Recognition of a Rieske domain-containing protein by a helical minibinder

The binder covered a patch of strands and adjoining loops on a Rieske domain-containing protein from an Acidobacteriota bacterium. This surface presented tryptophan rings, a valine, lysines and exposed backbone groups to the helices of the 69-residue minibinder. All structures and effects on binding were computed by a prediction model, and none was measured.

Target sequence: MAGNYQELQAKMTWFKAATLDQLKERKKALVCIQGLDILIVYDSGTVHALENICSHEDASLFEGCIEGDDILCPLHSWRFNYKTGSCLTGDDFDLPVYKTKIVNNTIWVDVEE

Starting binder: SNNMTPEELELRIIFLSKEMLDASNEEGDKLMAEIATLMKQKGLDVKTNDDVADLIQIYYMKFRALAAQ

Modelled complex:
Amino acid sequence: MAGNYQELQAKMTWFKAATLDQLKERKKALVCIQGLDILIVYDSGTVHALENICSHEDASLFEGCIEGDDILCPLHSWRFNYKTGSCLTGDDFDLPVYKTKIVNNTIWVDVEE
Amino acid sequence: SNNMTPEELELRIIFLSKEMLDASNEEGDKLMAEIATLMKQKGLDVKTNDDVADLIQIYYMKFRALAAQ
Repeated sequence: MAGNYQELQAKMTWFKAATLDQLKERKKALVCIQGLDILIVYDSGTVHALENICSHEDASLFEGCIEGDDILCPLHSWRFNYKTGSCLTGDDFDLPVYKTKIVNNTIWVDVEE
Repeated sequence: SNNMTPEELELRIIFLSKEMLDASNEEGDKLMAEIATLMKQKGLDVKTNDDVADLIQIYYMKFRALAAQ
């Protein structure tokens, strides 16, 4: 049972973040939840949530460009897979990702309380 | 059933909000519609799914507070 590690990682809870119509039109949204800047990306009927602050030099990924499954940082074009948080440009720069769900037209993100 | 007090409506909305967020997306859609109906019965002015979702956030946080006692 992985519950012990999850309980030790603090309580996670759902926050209303965006609407699906917003994401379909704009492909990405930036939301502040519990003091965290979270980037939400729409991909073909699914949504993905990850840390918005580029781990390289703290630029906002929301200001960058989406290419396929990747978001490119606007400063130095560091590349992150927005589904997994994996940094494709440098080792040990992966970004946290957050669970999402869609209920009707509303998007919810699971974030530490 | 149709004669719930405001307090009974609030408790039901609280627990359904938690249930909605635990459920699959499809079951969650159905629960959200039920929650919206109860909110209107309680006299809340909800016109859109976004209005309902904003209130669900509040009721879900009430569930979290109750569960922490």

Each mutant was made from the best design up to that point, called the parent sequence, and compared with it.

(1) The first swap was methionine 20 to tryptophan, in the binder's first helix. The methionine lay against target Val103 and Trp108, and its backbone hydrogen-bonded to Lys101. Predicted recognition of the target was far poorer. No reliable binding arrangement emerged, perhaps because a rigid indole could not fit where a flexible chain had.

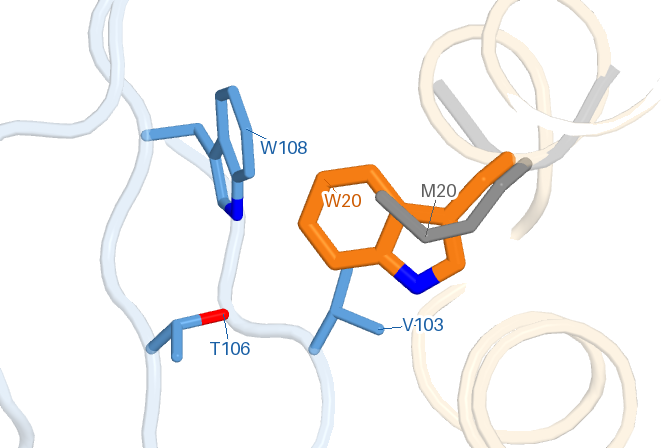
Methionine 20 to tryptophan, overlaid on the parent's pose near target Val103, Thr106 and Trp108, with the old side chain gray, the new one orange and target residues blue. Only one of the repeated predictions is pictured each time, with dashes for its possible hydrogen bonds; the text goes by what most predictions agree on, which may be fewer bonds.

(2) Leucine 21 to isoleucine was combined with asparagine 25 to glutamine. The leucine contacted target Trp14 and Trp108 and made a backbone hydrogen bond to Lys101, while the asparagine only grazed Lys101 and Ile102. Against the parent sequence, modelled binding was much weaker. The complex could not be placed with confidence, and this mutant alone did not show which swap was responsible.

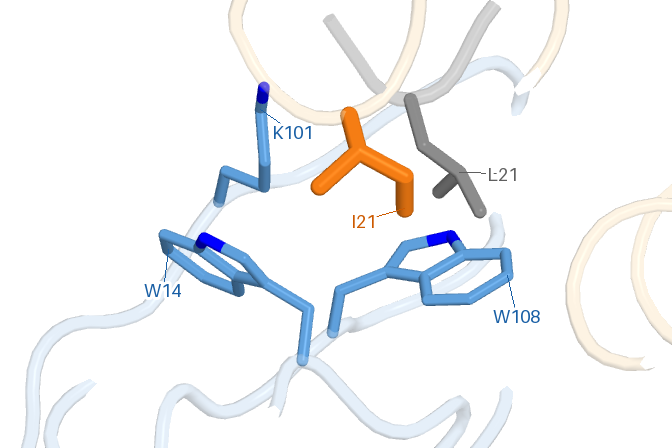
Leucine 21 to isoleucine, with target Trp14, Lys101 and Trp108.

(3) In the third helix, aspartate 54 to lysine replaced a residue that formed a salt bridge with target Lys16. The predicted result was a loss in binding. The new lysine still touched Lys16, but the bridge was gone, and binder Tyr60 moved its hydrogen bond from target Thr13 to the Trp14 backbone. Putting like charges together probably accounted for the loss.

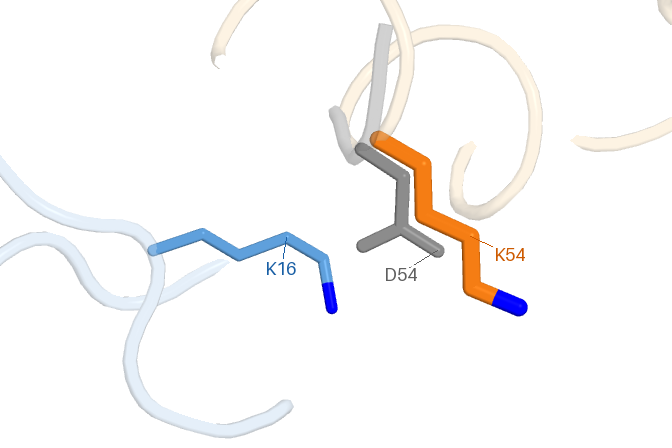
Aspartate 54 to lysine, with target Lys16.

(4) Leucine 21 to isoleucine was next made alone, at the contact with target Trp14 and Trp108. The binder was expected to bind far worse. Again no dependable pose was found, so this swap was enough to produce a loss like that of mutant 2. Isoleucine branches next to the backbone, which may have suited neither the helix nor the tryptophan surfaces.

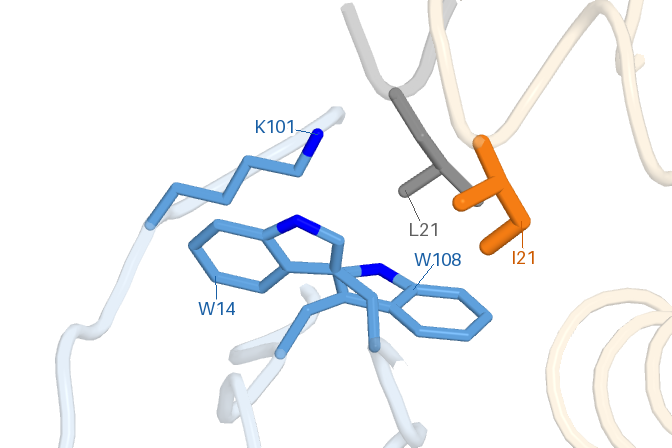
Leucine 21 to isoleucine as a single swap, with target Trp14, Lys101 and Trp108.

(5) Glutamine 57 to lysine altered a third-helix residue that hydrogen-bonded to the backbone of target Trp14 and Lys16 and rested on Phe15 and Trp108. Computed affinity stood far below that of the parent sequence. The model settled on no convincing complex. An amide can both donate and accept hydrogen bonds at a strand edge, and lysine, only a donor, presumably could not reproduce that pairing.

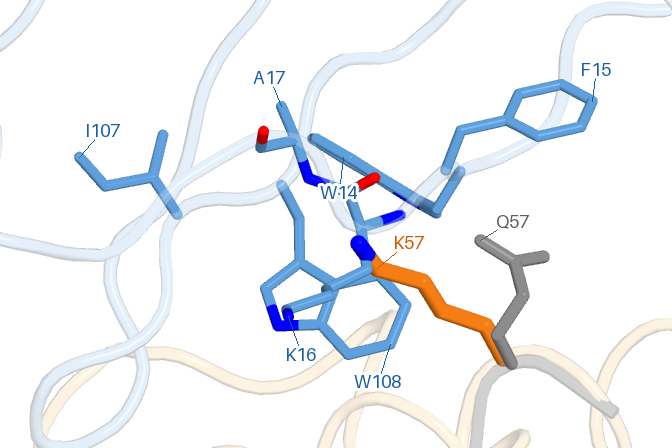
Glutamine 57 to lysine, overlaid on the parent's pose beside target Trp14, Phe15, Lys16 and Trp108.

(6) Aspartate 29 to glutamine accompanied tyrosine 60 to glutamate. The aspartate, in the second helix, hydrogen-bonded to the backbone of the target loop residue Asn104. The tyrosine hydrogen-bonded to Thr13 and lay on Trp14. Predicted recognition was much poorer, and the binding geometry was left uncertain. Losing the aromatic cover on Trp14 was a plausible cause, though the swaps were not separated.

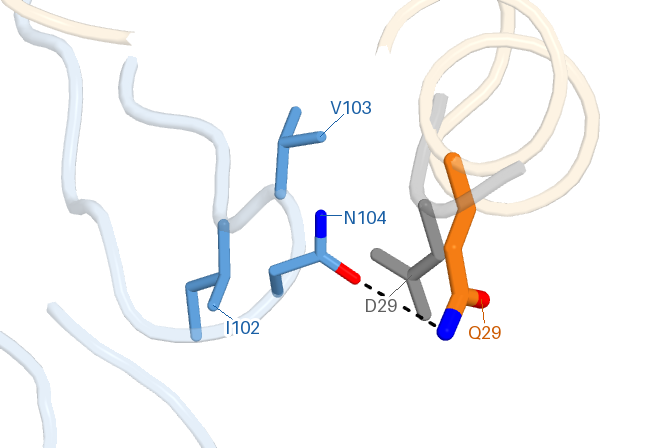
Aspartate 29 to glutamine, with target Ile102, Val103 and Asn104.

(7) Methionine 20 to isoleucine and aspartate 29 to leucine changed the contacts with target Val103 and Trp108 and with Asn104, respectively. Relative to the parent sequence, modelled binding was weaker. Ile20 kept Val103 but lost Trp108 and the bond to Lys101, while Leu29 touched Asn104 without hydrogen bonding. Binder Met32 also left Val103. Thinner packing over this hydrophobic patch may have contributed.

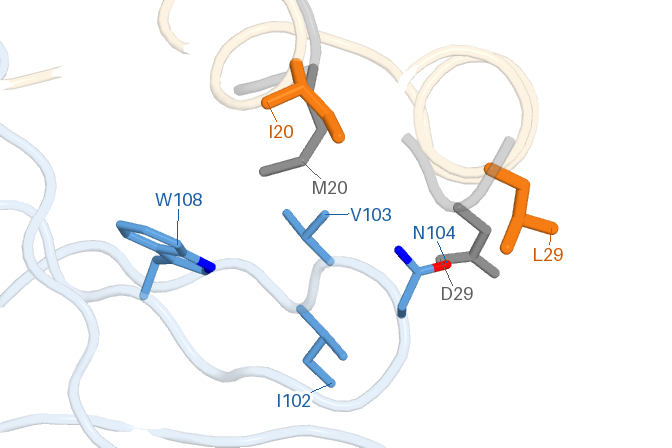
Methionine 20 to isoleucine and aspartate 29 to leucine, with target Ile102, Val103, Asn104 and Trp108.

(8) Methionine 20 to phenylalanine, over target Val103 and Trp108, was paired with asparagine 25 to aspartate, on the fringe by Lys101 and Ile102. The prediction was a large loss in binding. Phe20 retained both packing partners but not the bond to Lys101, and Asp25 remained peripheral. Binder Met32 lost Val103, and binder Tyr60 its bond to Thr13. The ring may have displaced its neighbors, but the contacts did not fully explain so large a loss.

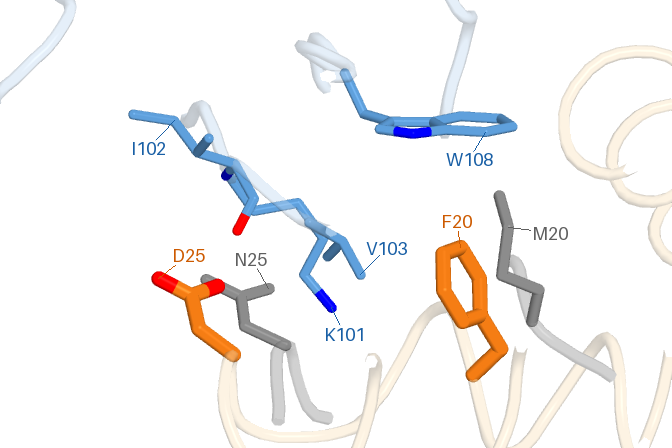
Methionine 20 to phenylalanine and asparagine 25 to aspartate, with target Lys101, Ile102, Val103 and Trp108.

(9) Isoleucine 56 to methionine exchanged a third-helix side chain that sat against target Trp108. The mutant was expected to bind worse. Methionine still reached Trp108, but the backbones of binder Met20 and Leu21 no longer hydrogen-bonded to Lys101. The compact isoleucine may have supported the first helix better than a longer, more mobile chain.

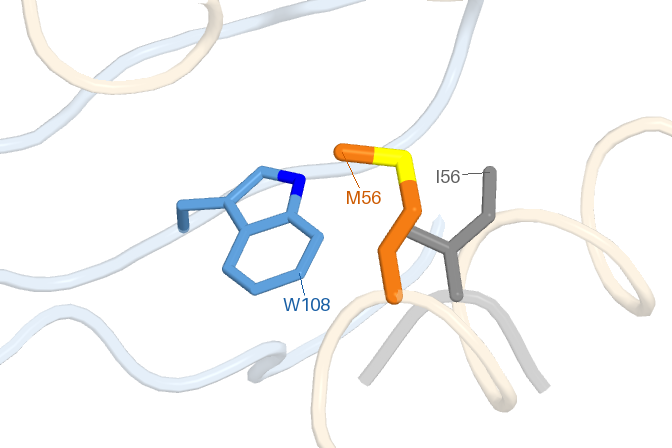
Isoleucine 56 to methionine, with target Trp108.

(10) Alanine 53 to isoleucine came with glutamine 57 to glutamate. The alanine fitted against target Lys16 and Thr106, and the glutamine bonded to the Trp14 and Lys16 backbone. Predicted affinity fell far below that of the parent sequence, with no trustworthy pose. Crowding at position 53, loss of the amide donor at 57, or both could have been the cause.

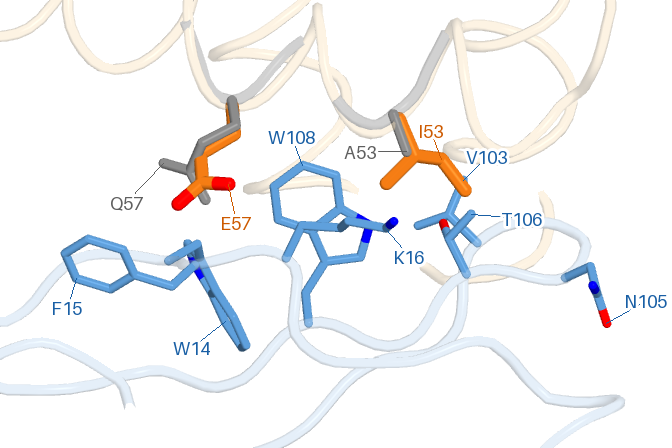
Glutamine 57 to glutamate and alanine 53 to isoleucine, overlaid on the parent's pose near target Trp14, Lys16, Thr106 and Trp108.

(11) Leucine 21 to phenylalanine returned to the site against target Trp14 and Trp108. Predicted recognition was better, and this mutant became the parent sequence. Phe21 kept both tryptophan contacts, although the bonds from binder positions 20 and 21 to Lys101, and from binder Tyr60 to Thr13, disappeared. A broad ring, which like leucine does not branch at its first carbon, probably packed well enough to outweigh them.

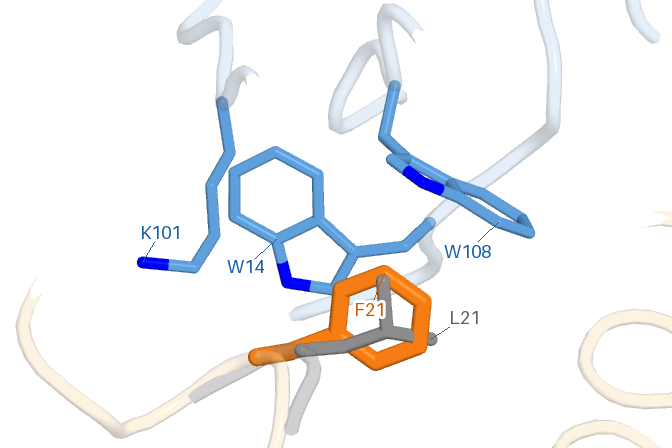
Leucine 21 to phenylalanine, with the old binder overlaid on the new pose beside target Trp14, Lys101 and Trp108.

(12) Aspartate 29 to lysine was made with phenylalanine 63 to glutamine. The aspartate bonded to the target Asn104 backbone, and the phenylalanine leaned on target Tyr5. Compared with the parent sequence, modelled binding was much weaker. Lys29 scarcely reached Asn104, Gln63 found no steady partner, and the binder shifted. Despite new contacts elsewhere, binder Gln57 came off Trp108 and Tyr60 off Trp14, which likely mattered, although neither swap could be singled out.

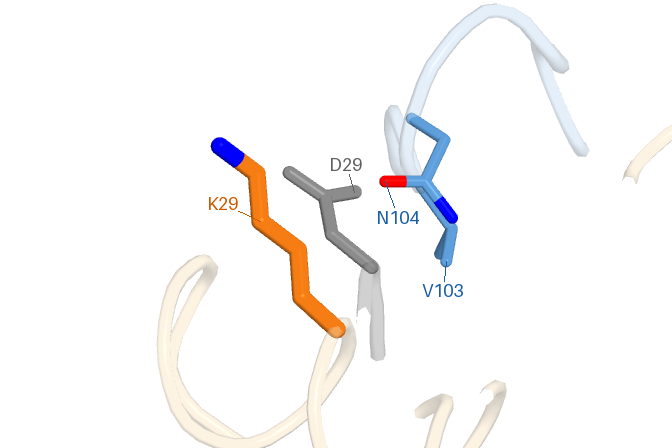
Aspartate 29 to lysine, with target Val103 and Asn104.

(13) Methionine 32 to glutamate altered a second-helix residue touching target Val103 and Asn104. The computed result was a gain in binding, and the swap was carried forward. Glu32 still lay along Val103 and now hydrogen-bonded to Asn104. Its methylene groups and polar tip appeared to suit a boundary between a hydrophobic strand residue and a polar loop.

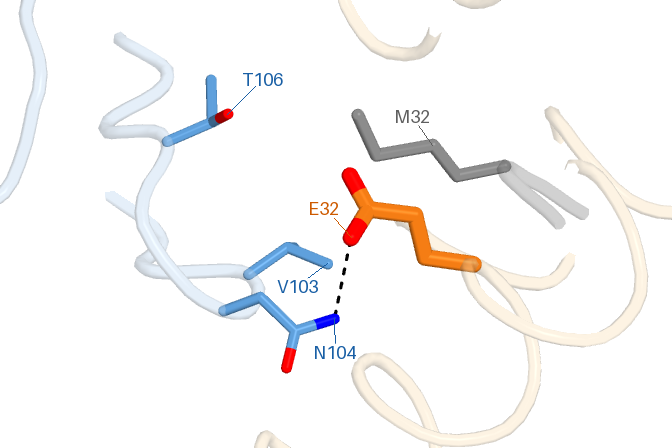
Methionine 32 to glutamate, with target Val103, Asn104 and Thr106.

(14) Arginine 64 to glutamine came late in the third helix. In the current parent, the arginine contacted target Lys11 and Thr13, hydrogen-bonded to the Met12 backbone and formed a salt bridge with Glu113. The mutant was expected to bind worse. Gln64 bonded only to the Lys11 backbone, and binder Tyr60 slid from Thr13 toward Met12. A shorter, neutral chain seemed less able to hold this end of the strand.

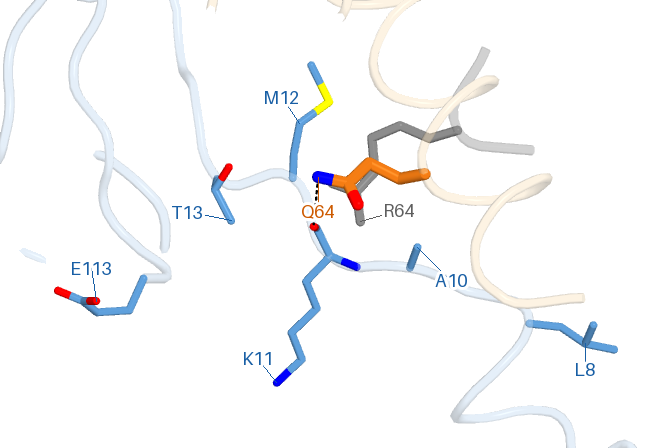
Arginine 64 to glutamine, with target Lys11, Met12, Thr13 and Glu113.

(15) Aspartate 29 to glycine removed the side chain that bonded to the target Asn104 backbone. Predicted affinity stood about level with that of the parent sequence, which was retained. The glycine's own backbone hydrogen-bonded to Asn104, and binder Asn25 gained packing and a hydrogen bond at Ile102. These contacts apparently compensated, so the carboxylate was dispensable here.

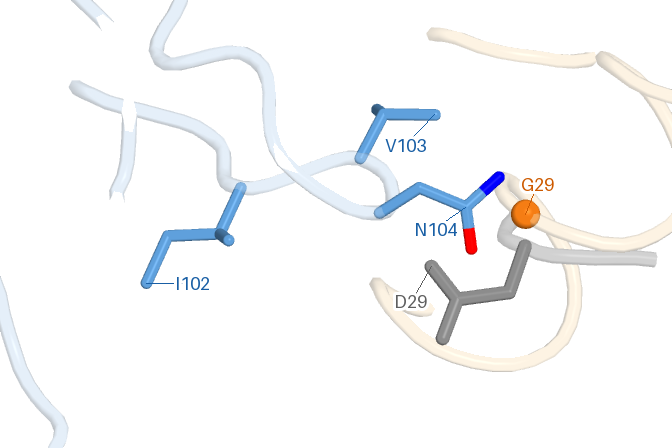
Aspartate 29 to glycine, with target Ile102, Val103 and Asn104.

(16) Alanine 53 to serine was joined by arginine 64 to lysine. The alanine now touched target Lys16, Thr106 and Trp108, and the arginine held Met12, Thr13 and Glu113. Predicted recognition was better, and both swaps were kept. Ser53 preserved the packing and added hydrogen bonds to Lys16 and Thr106. Lys64 kept Thr13 and the Met12 backbone bond but not the salt bridge. Binder Tyr60 gained a bond to the Trp14 backbone, and binder Met61 reached Thr13. The small hydroxyl was a plausible source of the gain, but neither swap was tried alone.

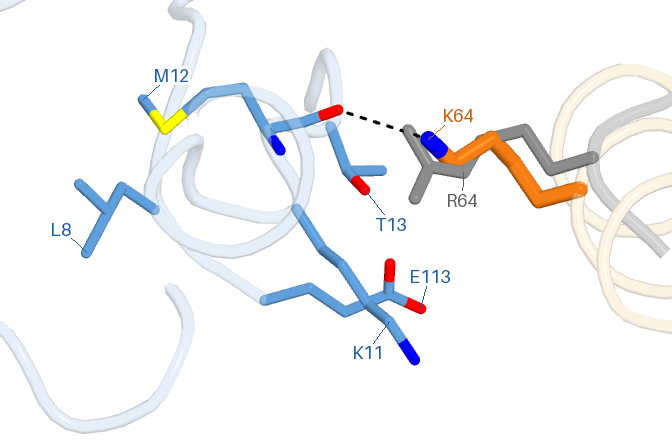
Arginine 64 to lysine, with target Lys11, Met12, Thr13 and Glu113.

Mutant 16 was the best design overall, carrying Phe21, Glu32, Ser53 and Lys64. Its interface was modelled with confidence, and its predicted binding was far better than that of the starting binder.

Final binder: SNNMTPEELELRIIFLSKEMFDASNEEGDKLEAEIATLMKQKGLDVKTNDDVSDLIQIYYMKFKALAAQ

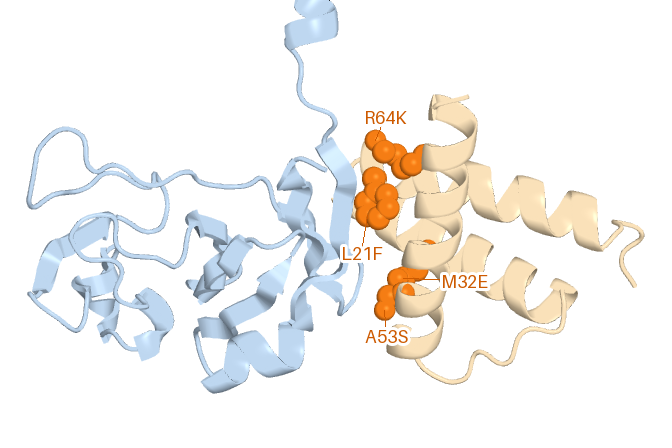
The final complex, with the target pale blue, the binder pale orange and the side chains that differ from the start as orange spheres.

The predictions favored a closely fitted hydrophobic center over target Trp14, Val103 and Trp108. On the binder, this meant flexible methionine at 20, phenylalanine at 21 and compact isoleucine at 56, with Tyr60 also covering Trp14. Along the target's Met12 to Lys16 strand, they favored an amide at binder position 57 and a long basic chain at 64 to meet the backbone, although the salt bridge to Glu113 was not essential. Target Lys16 was best served by an acid at 54 and, less certainly, a small hydroxyl at 53. At the target's Asn104 loop, glutamate at 32 was preferred to methionine, while 29 accepted aspartate or glycine. The predictions disfavored tryptophan at 20, isoleucine at 21, methionine at 56, lysine at 54 or 57, and glutamine at 64. Other replacements at 20, bulk at 53, glutamate at 57 and removal of the rings at 60 or 63 were also suspect, but appeared only in paired swaps.